Residue replacements in a nanobody designed against a DnaA N-terminal domain-containing protein

The target was a DnaA N-terminal domain-containing protein from Gemmatimonadota.

Target sequence: MTMIPTRWRTLVHDQLESAQRRAQQAERHLADDDGGRALQEAYPAVVAGATIRVWIESPPWQHVMTPEAMHRRVQENLPSLFAALAGMDVQQVLTSPWRTTDARKYVVEARGFIDATAELTAPWLAQK

Starting nanobody, numbered sequentially along the chain: QVQLVESGGGLVQPGGSLRLSCAASGSIYDNTMNGWYRQAPGKQRELVAHILTSGRADYADSVKGRFTISRDNAKNTVYLQMNSLKPEDTAVYYCNEEPLDEYGLRGVENEEYRSWGQGTQVTVSS

Structure prediction before any mutation:
């Protein structure tokens, strides 16, 4: 039986709320015709979601993992469009100009990814 | 190395209030989890409350609704407002700071990354 320490419950809730807030901000930036800022919000949102998924796969209170290995696992858990960006200079890509029409597909994927992650998180946090 | 100094403890009557402060110096981390713990005579140290740099906080069930943790990131100070104090709140209160990396891992598995204060006594007695 996996006991989830209070520390990790707090962190998961914080990361999920932050990811959800960022996904909402990305959608607002699309509505304001600002694809670049939309992407700049969406990317950290999916990174947070991927981080939660790695925690579920390998709970950190049970598995020692180096920062380098954790980074690799998070990159492997990014959704498809964002995973394709990981092979590039991400900061240069995120700060480049983005048309709203191009950014929309990333924001849609980010929202879906975060919603699915929230669904995975609920039963995991309910464990005793 | 972070140094943590607790203050604000003392003797109060049941139903009274105290505000503890935990001033941090030497902190170099952008993202931390800071907490208050307490240890009563003959008992193990237990979590009272903790707070993230983001402001998200959580509490032990025994203090929910009575205690409030807060932080002033500009002053590097974390506070514990304790209201409706009971004799069972009598303990030495310790604060701590645990650095977090972007994945929440830096200090979680290694006690040497956690910094603790020396403690401040809180006594609730009539």
């Amino acid at each position: 039986m996996t006991m989830i320490p209070t520390r990790w419950r707090t962190l998961v809730h914080d990361q999920l709320e932050s990811a959800q807030r960022r996904a909402q901000q990305a959608e607002r930036h699309l509505a304001d015709d600002d694809g670049g800022r939309a992407l700049q919000e969406a990317y950290p949102a999916v990174v947070a979601g991927a981080t939660i998924r790695v925690w579920i796969e390998s709970p950190p209170w049970q598995h020692v993992m180096t920062p380098e290995a954790m980074h690799r696992r998070v990159q492997e858990n990014l959704p498809s469009l964002f995973a394709a960006l990981a092979g590039m200079d991400v900061q240069q890509v995120l700060t480049s100009p983005w048309r709203t029409t191009d950014a929309r597909k990333y924001v849609v994927e980010a929202r879906g990814f975060i919603d699915a992650t929230a669904e995975l998180t609920a039963p995991w946090l309910a464990q005793k | 190395q972070v140094q943590l100094v607790e203050s604000g403890g003392g003797l109060v009557q049941p139903g009274g209030s105290l505000r503890l402060s935990c001033a941090a110096s030497g902190s170099i981390y952008d993202n931390t989890m800071n907490g208050w713990y307490r240890q009563a005579p003959g008992k193990q140290r237990e979590l009272v409350a903790h707070i993230l740099t983001s402001g998200r906080a959580d509490y032990a069930d025994s203090v929910k609704g009575r205690f409030t943790i807060s932080r002033d990131n500009a002053k590097n100070t974390v506070y514990l407002q304790m209201n409706s104090l009971k004799p069972e709140d009598t303990a030495v209160y310790y604060c701590n700071e645990e650095p977090l990396d972007e994945y929440g891992l830096r200090g979680v598995e290694n006690e040497e990354y956690r910094s603790w204060g020396q403690g401040t006594q809180v006594t609730v007695s009539s």

All structures and binding effects described here were computed, and none was measured.

1. Ser54Arg greatly reduced predicted binding relative to the starting design, which served as the first reference. Ser54, in CDR2, had formed a hydrogen bond with target Asp14. Although arginine can pair with aspartate, the variant could not be placed reliably on the target, suggesting that the long side chain did not fit where serine sat.

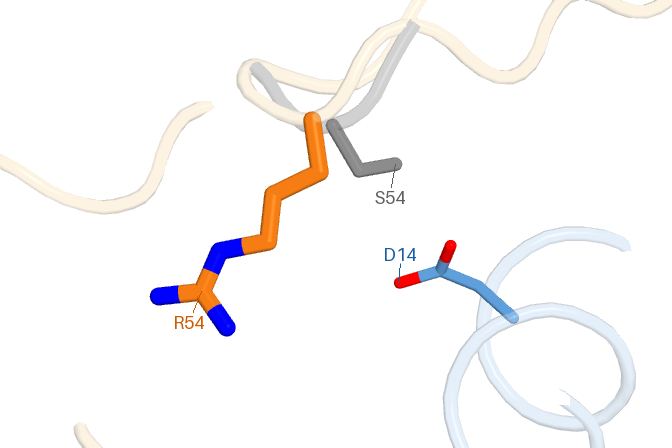
Ser54Arg near target Asp14, overlaid on the reference pose, with the old side chain in gray, the new one in orange and target residues in blue. These views use one predicted model apiece and draw its polar contacts as dashes; a bond that most other predictions lack is treated as absent in the text.

2. The Glu98Trp variant was a far poorer predicted binder. Glu98, in CDR3, had lain against target Arg7 and formed a salt bridge with it. Tryptophan removed the negative charge and added a bulky ring, and no dependable model of the complex was obtained.

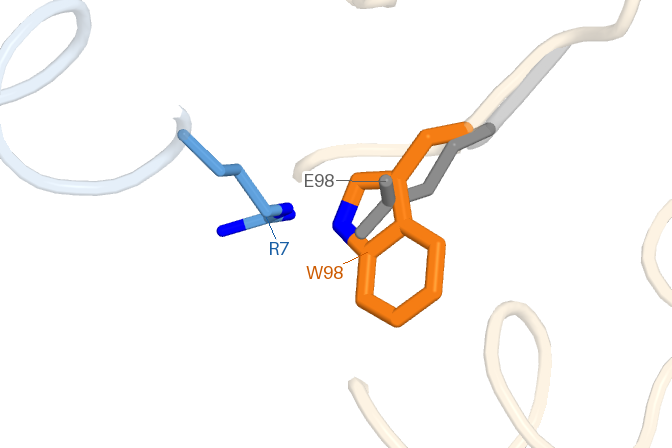
Glu98Trp and target Arg7, with the variant overlaid on the reference pose.

3. With Leu100Ile, predicted affinity was higher. Leu100, in CDR3, had only grazed target Arg7 and Leu11, whereas Ile100 rested against Leu11. The two isomers are similarly hydrophobic, so the gain probably came from shape, with isoleucine presenting its carbons to the target leucine more effectively. This variant became the reference.

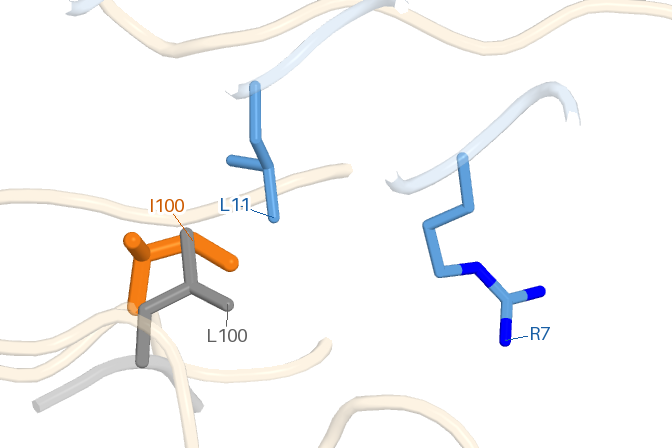
Leu100Ile beside target Arg7 and Leu11.

4. Leu105His was expected to be a much weaker binder. In the reference, Leu105 of CDR3 made nonpolar contacts with target Pro60 and Met70. The variant had no well-defined binding mode. A flat, polar imidazole was probably a poor substitute for an aliphatic side chain in these hydrophobic surroundings.

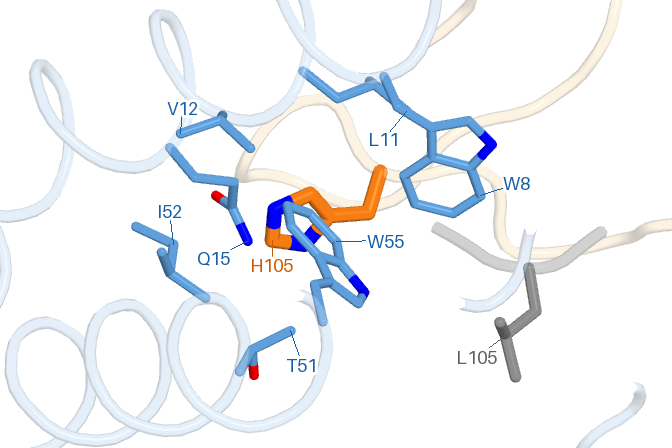
Leu105His overlaid on the reference pose, among target Trp8, Leu11, Val12, Gln15, Thr51, Ile52 and Trp55.

5. Predicted binding fell sharply with Tyr103Ile. Tyr103, in CDR3, had nestled against target Thr51, Met70, His71 and Val74, with a hydrogen bond to His71 and a backbone hydrogen bond to Trp55. Isoleucine is hydrophobic but lacks the reach, ring and hydroxyl of tyrosine, which may explain why the position of the variant on the target was uncertain.

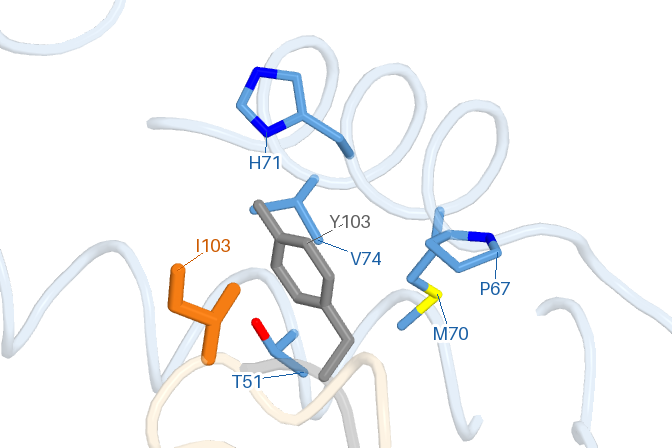
Tyr103Ile overlaid on the reference pose, with target Thr51, Pro67, Met70, His71 and Val74.

6. Val108Pro left predicted binding essentially unchanged, and the reference was kept. Val108, in CDR3, had touched target Arg7 and Trp8, while proline made no consistent contact. Binder Asp58 also lost its contact with target Thr6, as did binder Leu105 with target Met70. These losses carried no evident cost, implying that the valine contacts contributed little or that something else offset them.

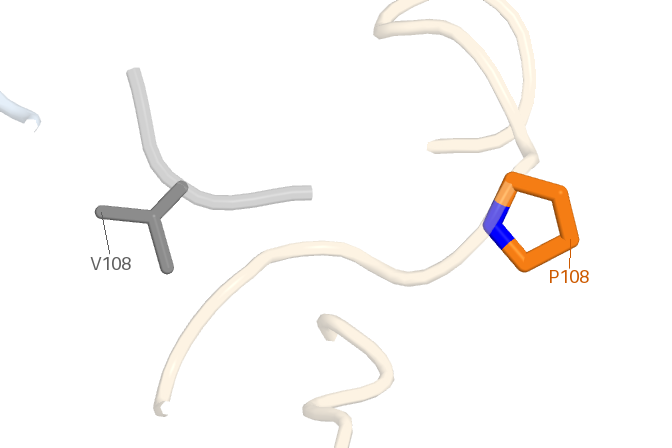
Val108Pro, with the reference binder overlaid on the new pose and no target residue near enough to be drawn.

7. Tyr103Leu gave a much lower predicted affinity. Leucine branches farther from the backbone than isoleucine, but this variant likewise yielded no trustworthy complex. An aliphatic side chain apparently could not replace a ring that spanned target Thr51, Met70, His71 and Val74 while also hydrogen bonding to His71.

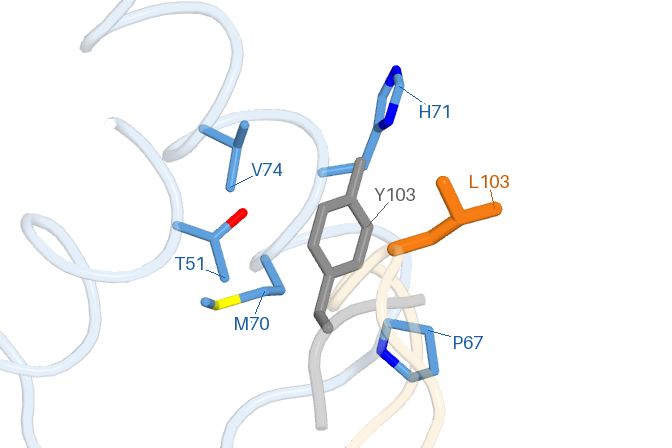
Tyr103Leu overlaid on the reference pose, with target Thr51, Pro67, Met70, His71 and Val74.

8. Glu98Gly strongly reduced predicted binding. It removed the side chain that formed the salt bridge with target Arg7, and the bound arrangement became uncertain. Since both a very large and a very small neutral residue had fared badly here, loss of the carboxylate was the simplest shared explanation, although glycine may also have loosened the backbone.

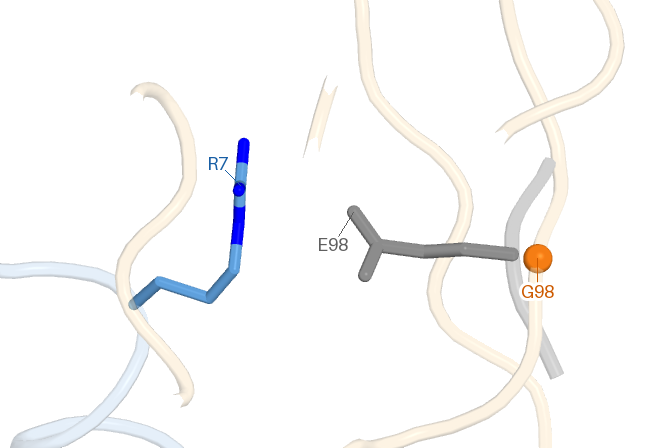
Glu98Gly and target Arg7, with the variant overlaid on the reference pose.

9. The Tyr103Met variant was also a far poorer predicted binder. Methionine is long and flexible, but it offers neither an aromatic face for the site around target Met70 and Val74 nor a hydroxyl for His71. No reliable binding mode emerged, again suggesting that hydrophobicity alone was insufficient at this position.

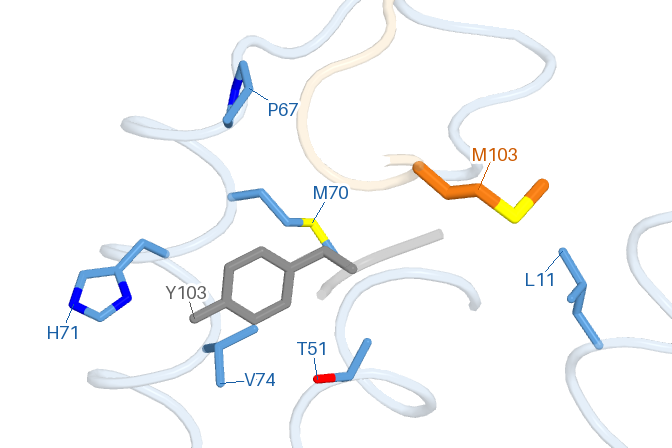
Tyr103Met overlaid on the reference pose, with target Leu11, Thr51, Pro67, Met70, His71 and Val74.

10. Val108Ala improved predicted binding. Like proline, alanine gave up the contacts of valine with target Arg7 and Trp8 and made no persistent ones of its own, so the contacts did not explain the gain. A small residue without the backbone constraint of proline may have let CDR3 settle more favorably. The variant, carrying Leu100Ile + Val108Ala, became the reference.

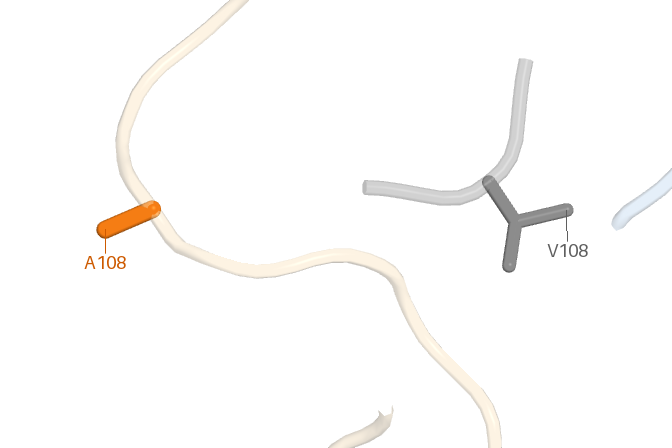
Val108Ala, with the previous binder overlaid on the new pose and no target residue within drawing range.

11. Predicted affinity was far lower with Ile100Val. Valine keeps the β-branch of isoleucine but is one carbon shorter, and it may no longer have reached target Leu11. The complex could not be modelled with confidence, leaving this unconfirmed. Together with the earlier result for leucine, the outcome suggested that both length and branching mattered here.

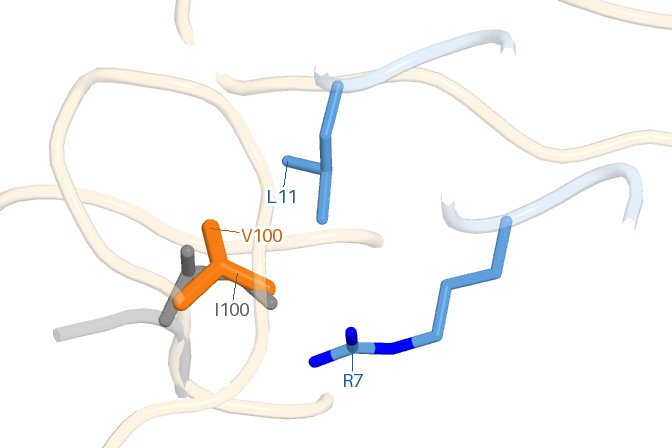
Ile100Val overlaid on the reference pose, beside target Arg7 and Leu11.

12. Leu52Lys was expected to bind much more weakly. Leu52, in CDR2, had covered target Thr10, Leu11 and Asp14 along one face of a helix. Lysine could in principle have paired with Asp14, but the variant found no convincing placement. It probably disrupted a nonpolar contact while bringing positive charge near target Arg7.

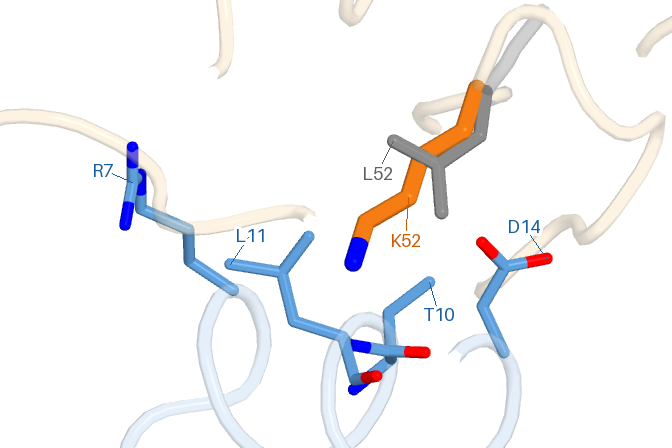
Leu52Lys overlaid on the reference pose, with target Arg7, Thr10, Leu11 and Asp14.

13. Met33Leu produced a better predicted binder. Met33, in CDR1, had touched target Arg7, Thr10 and Leu11, whereas Leu33 touched only Arg7. Meanwhile, Asp58 in the binder's CDR2 came to lie against target Thr10 and formed a hydrogen bond with it. The shorter side chain may have allowed CDR2 to seat better on the helix. This replacement joined the two earlier ones in the new reference.

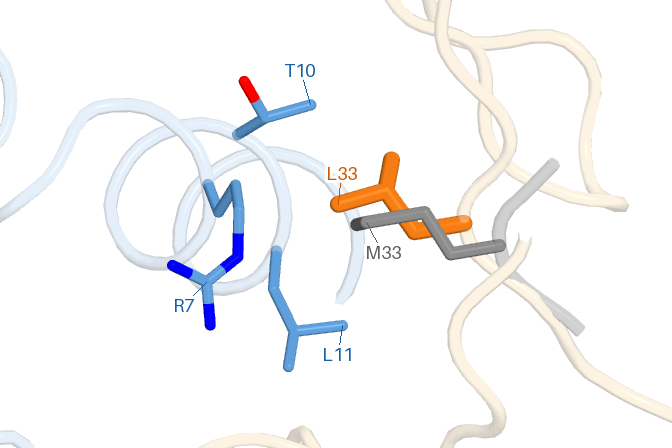
Met33Leu with target Arg7, Thr10 and Leu11.

14. Tyr103Ile, repeated in the updated reference, again reduced predicted binding by a large margin. This time a complex could be modelled. Ile103 kept the backbone hydrogen bond to target Trp55 and touched Pro67, but the contacts of tyrosine with Met70, His71 and Val74 disappeared, including the hydrogen bond to His71. Binder Asp58 also let go of target Thr10, and binder Glu109 of target Val64. The tyrosine therefore appeared to stabilize the interface beyond its own site.

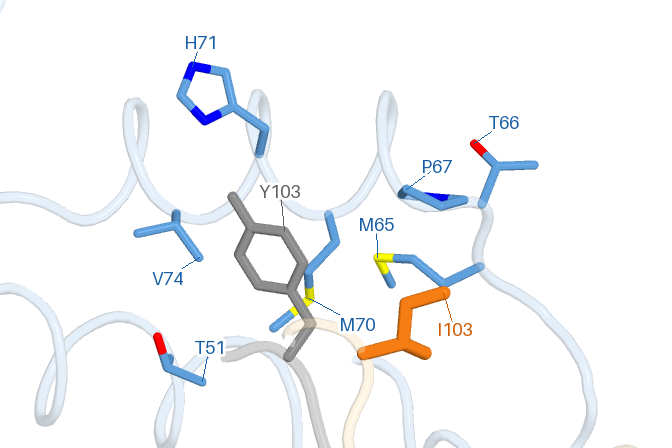
Tyr103Ile with target Thr51, Met65, Thr66, Pro67, Met70, His71 and Val74.

15. With Leu33Ile, predicted affinity was lower. Ile33 kept the contact with target Arg7 and added one with Leu11. Binder Gly104 gained a backbone hydrogen bond to Arg7, and binder Leu105 reached target Pro60 and Met70. However, binder Ile100 lost its contact with Leu11, and binder Asp58 lost its hydrogen bond and contact with Thr10, which evidently outweighed the gains. Both methionine and isoleucine at position 33 touched Leu11 without Asp58 bonding to Thr10, suggesting that leucine suited the neighboring residues better.

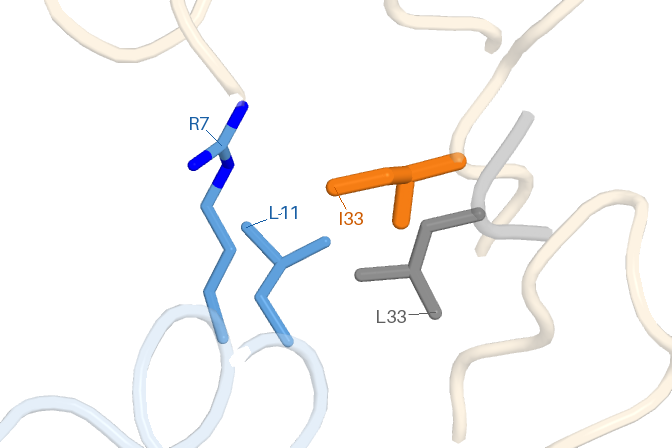
Leu33Ile beside target Arg7 and Leu11.

16. Ser54Thr was a poorer predicted binder. Threonine retained the hydrogen bond to target Asp14 and pressed against that residue as well, but binder Asp58 no longer lay against target Thr10. The added methyl group may have shifted CDR2 on the helix. This milder loss and the large one with arginine were both consistent with limited room beside Asp14.

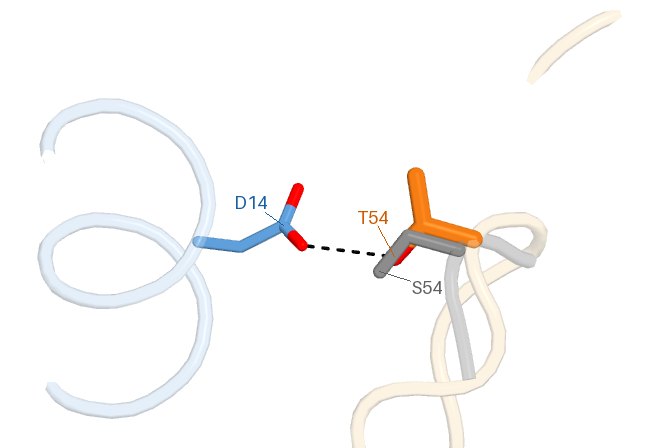
Ser54Thr beside target Asp14.

The best design overall was variant 13, carrying Met33Leu + Leu100Ile + Val108Ala. Its predicted binding was greatly improved over that of the starting design, although confidence in the modelled interface was only moderate.

Final sequence: QVQLVESGGGLVQPGGSLRLSCAASGSIYDNTLNGWYRQAPGKQRELVAHILTSGRADYADSVKGRFTISRDNAKNTVYLQMNSLKPEDTAVYYCNEEPIDEYGLRGAENEEYRSWGQGTQVTVSS

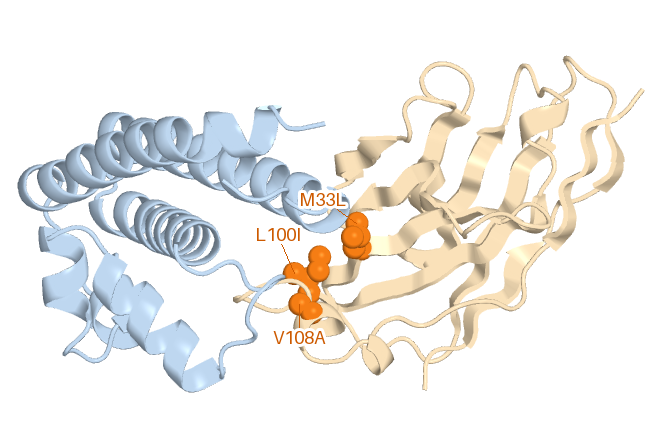
The final complex, with the target in pale blue, the binder in pale orange and side chains that differ from the start as orange spheres.

The predictions favored a binder that held two regions of the target. Along the helix running from Thr6 to Glu17, they favored an acidic residue at binder position 98 for Arg7, a small hydroxyl side chain at 54 for Asp14, and leucine at 52 over Thr10 and Leu11. Isoleucine at 100 against Leu11 was preferred, as was leucine at 33, which coincided with a hydrogen bond from binder Asp58 to Thr10. Binder His50 also bonded to Thr10, and binder Arg56 formed a salt bridge with Glu17, but neither was varied.

At the second region, around target Met70, His71 and Val74, the predictions favored tyrosine at binder position 103, probably for both its ring and its hydrogen bond to His71. Between the regions, they favored hydrophobic leucine at 105 and a small alanine at 108, which in the final model lay against target Arg7, Trp8 and Leu11 and against Trp8, respectively.

The predictions disfavored neutral residues at 98, aliphatic ones at 103, a charge at 52, histidine at 105, extra bulk at 54 and a shorter side chain at 100. The gains came from modest changes in the size and branching of nonpolar side chains, and added contacts did not by themselves raise predicted affinity.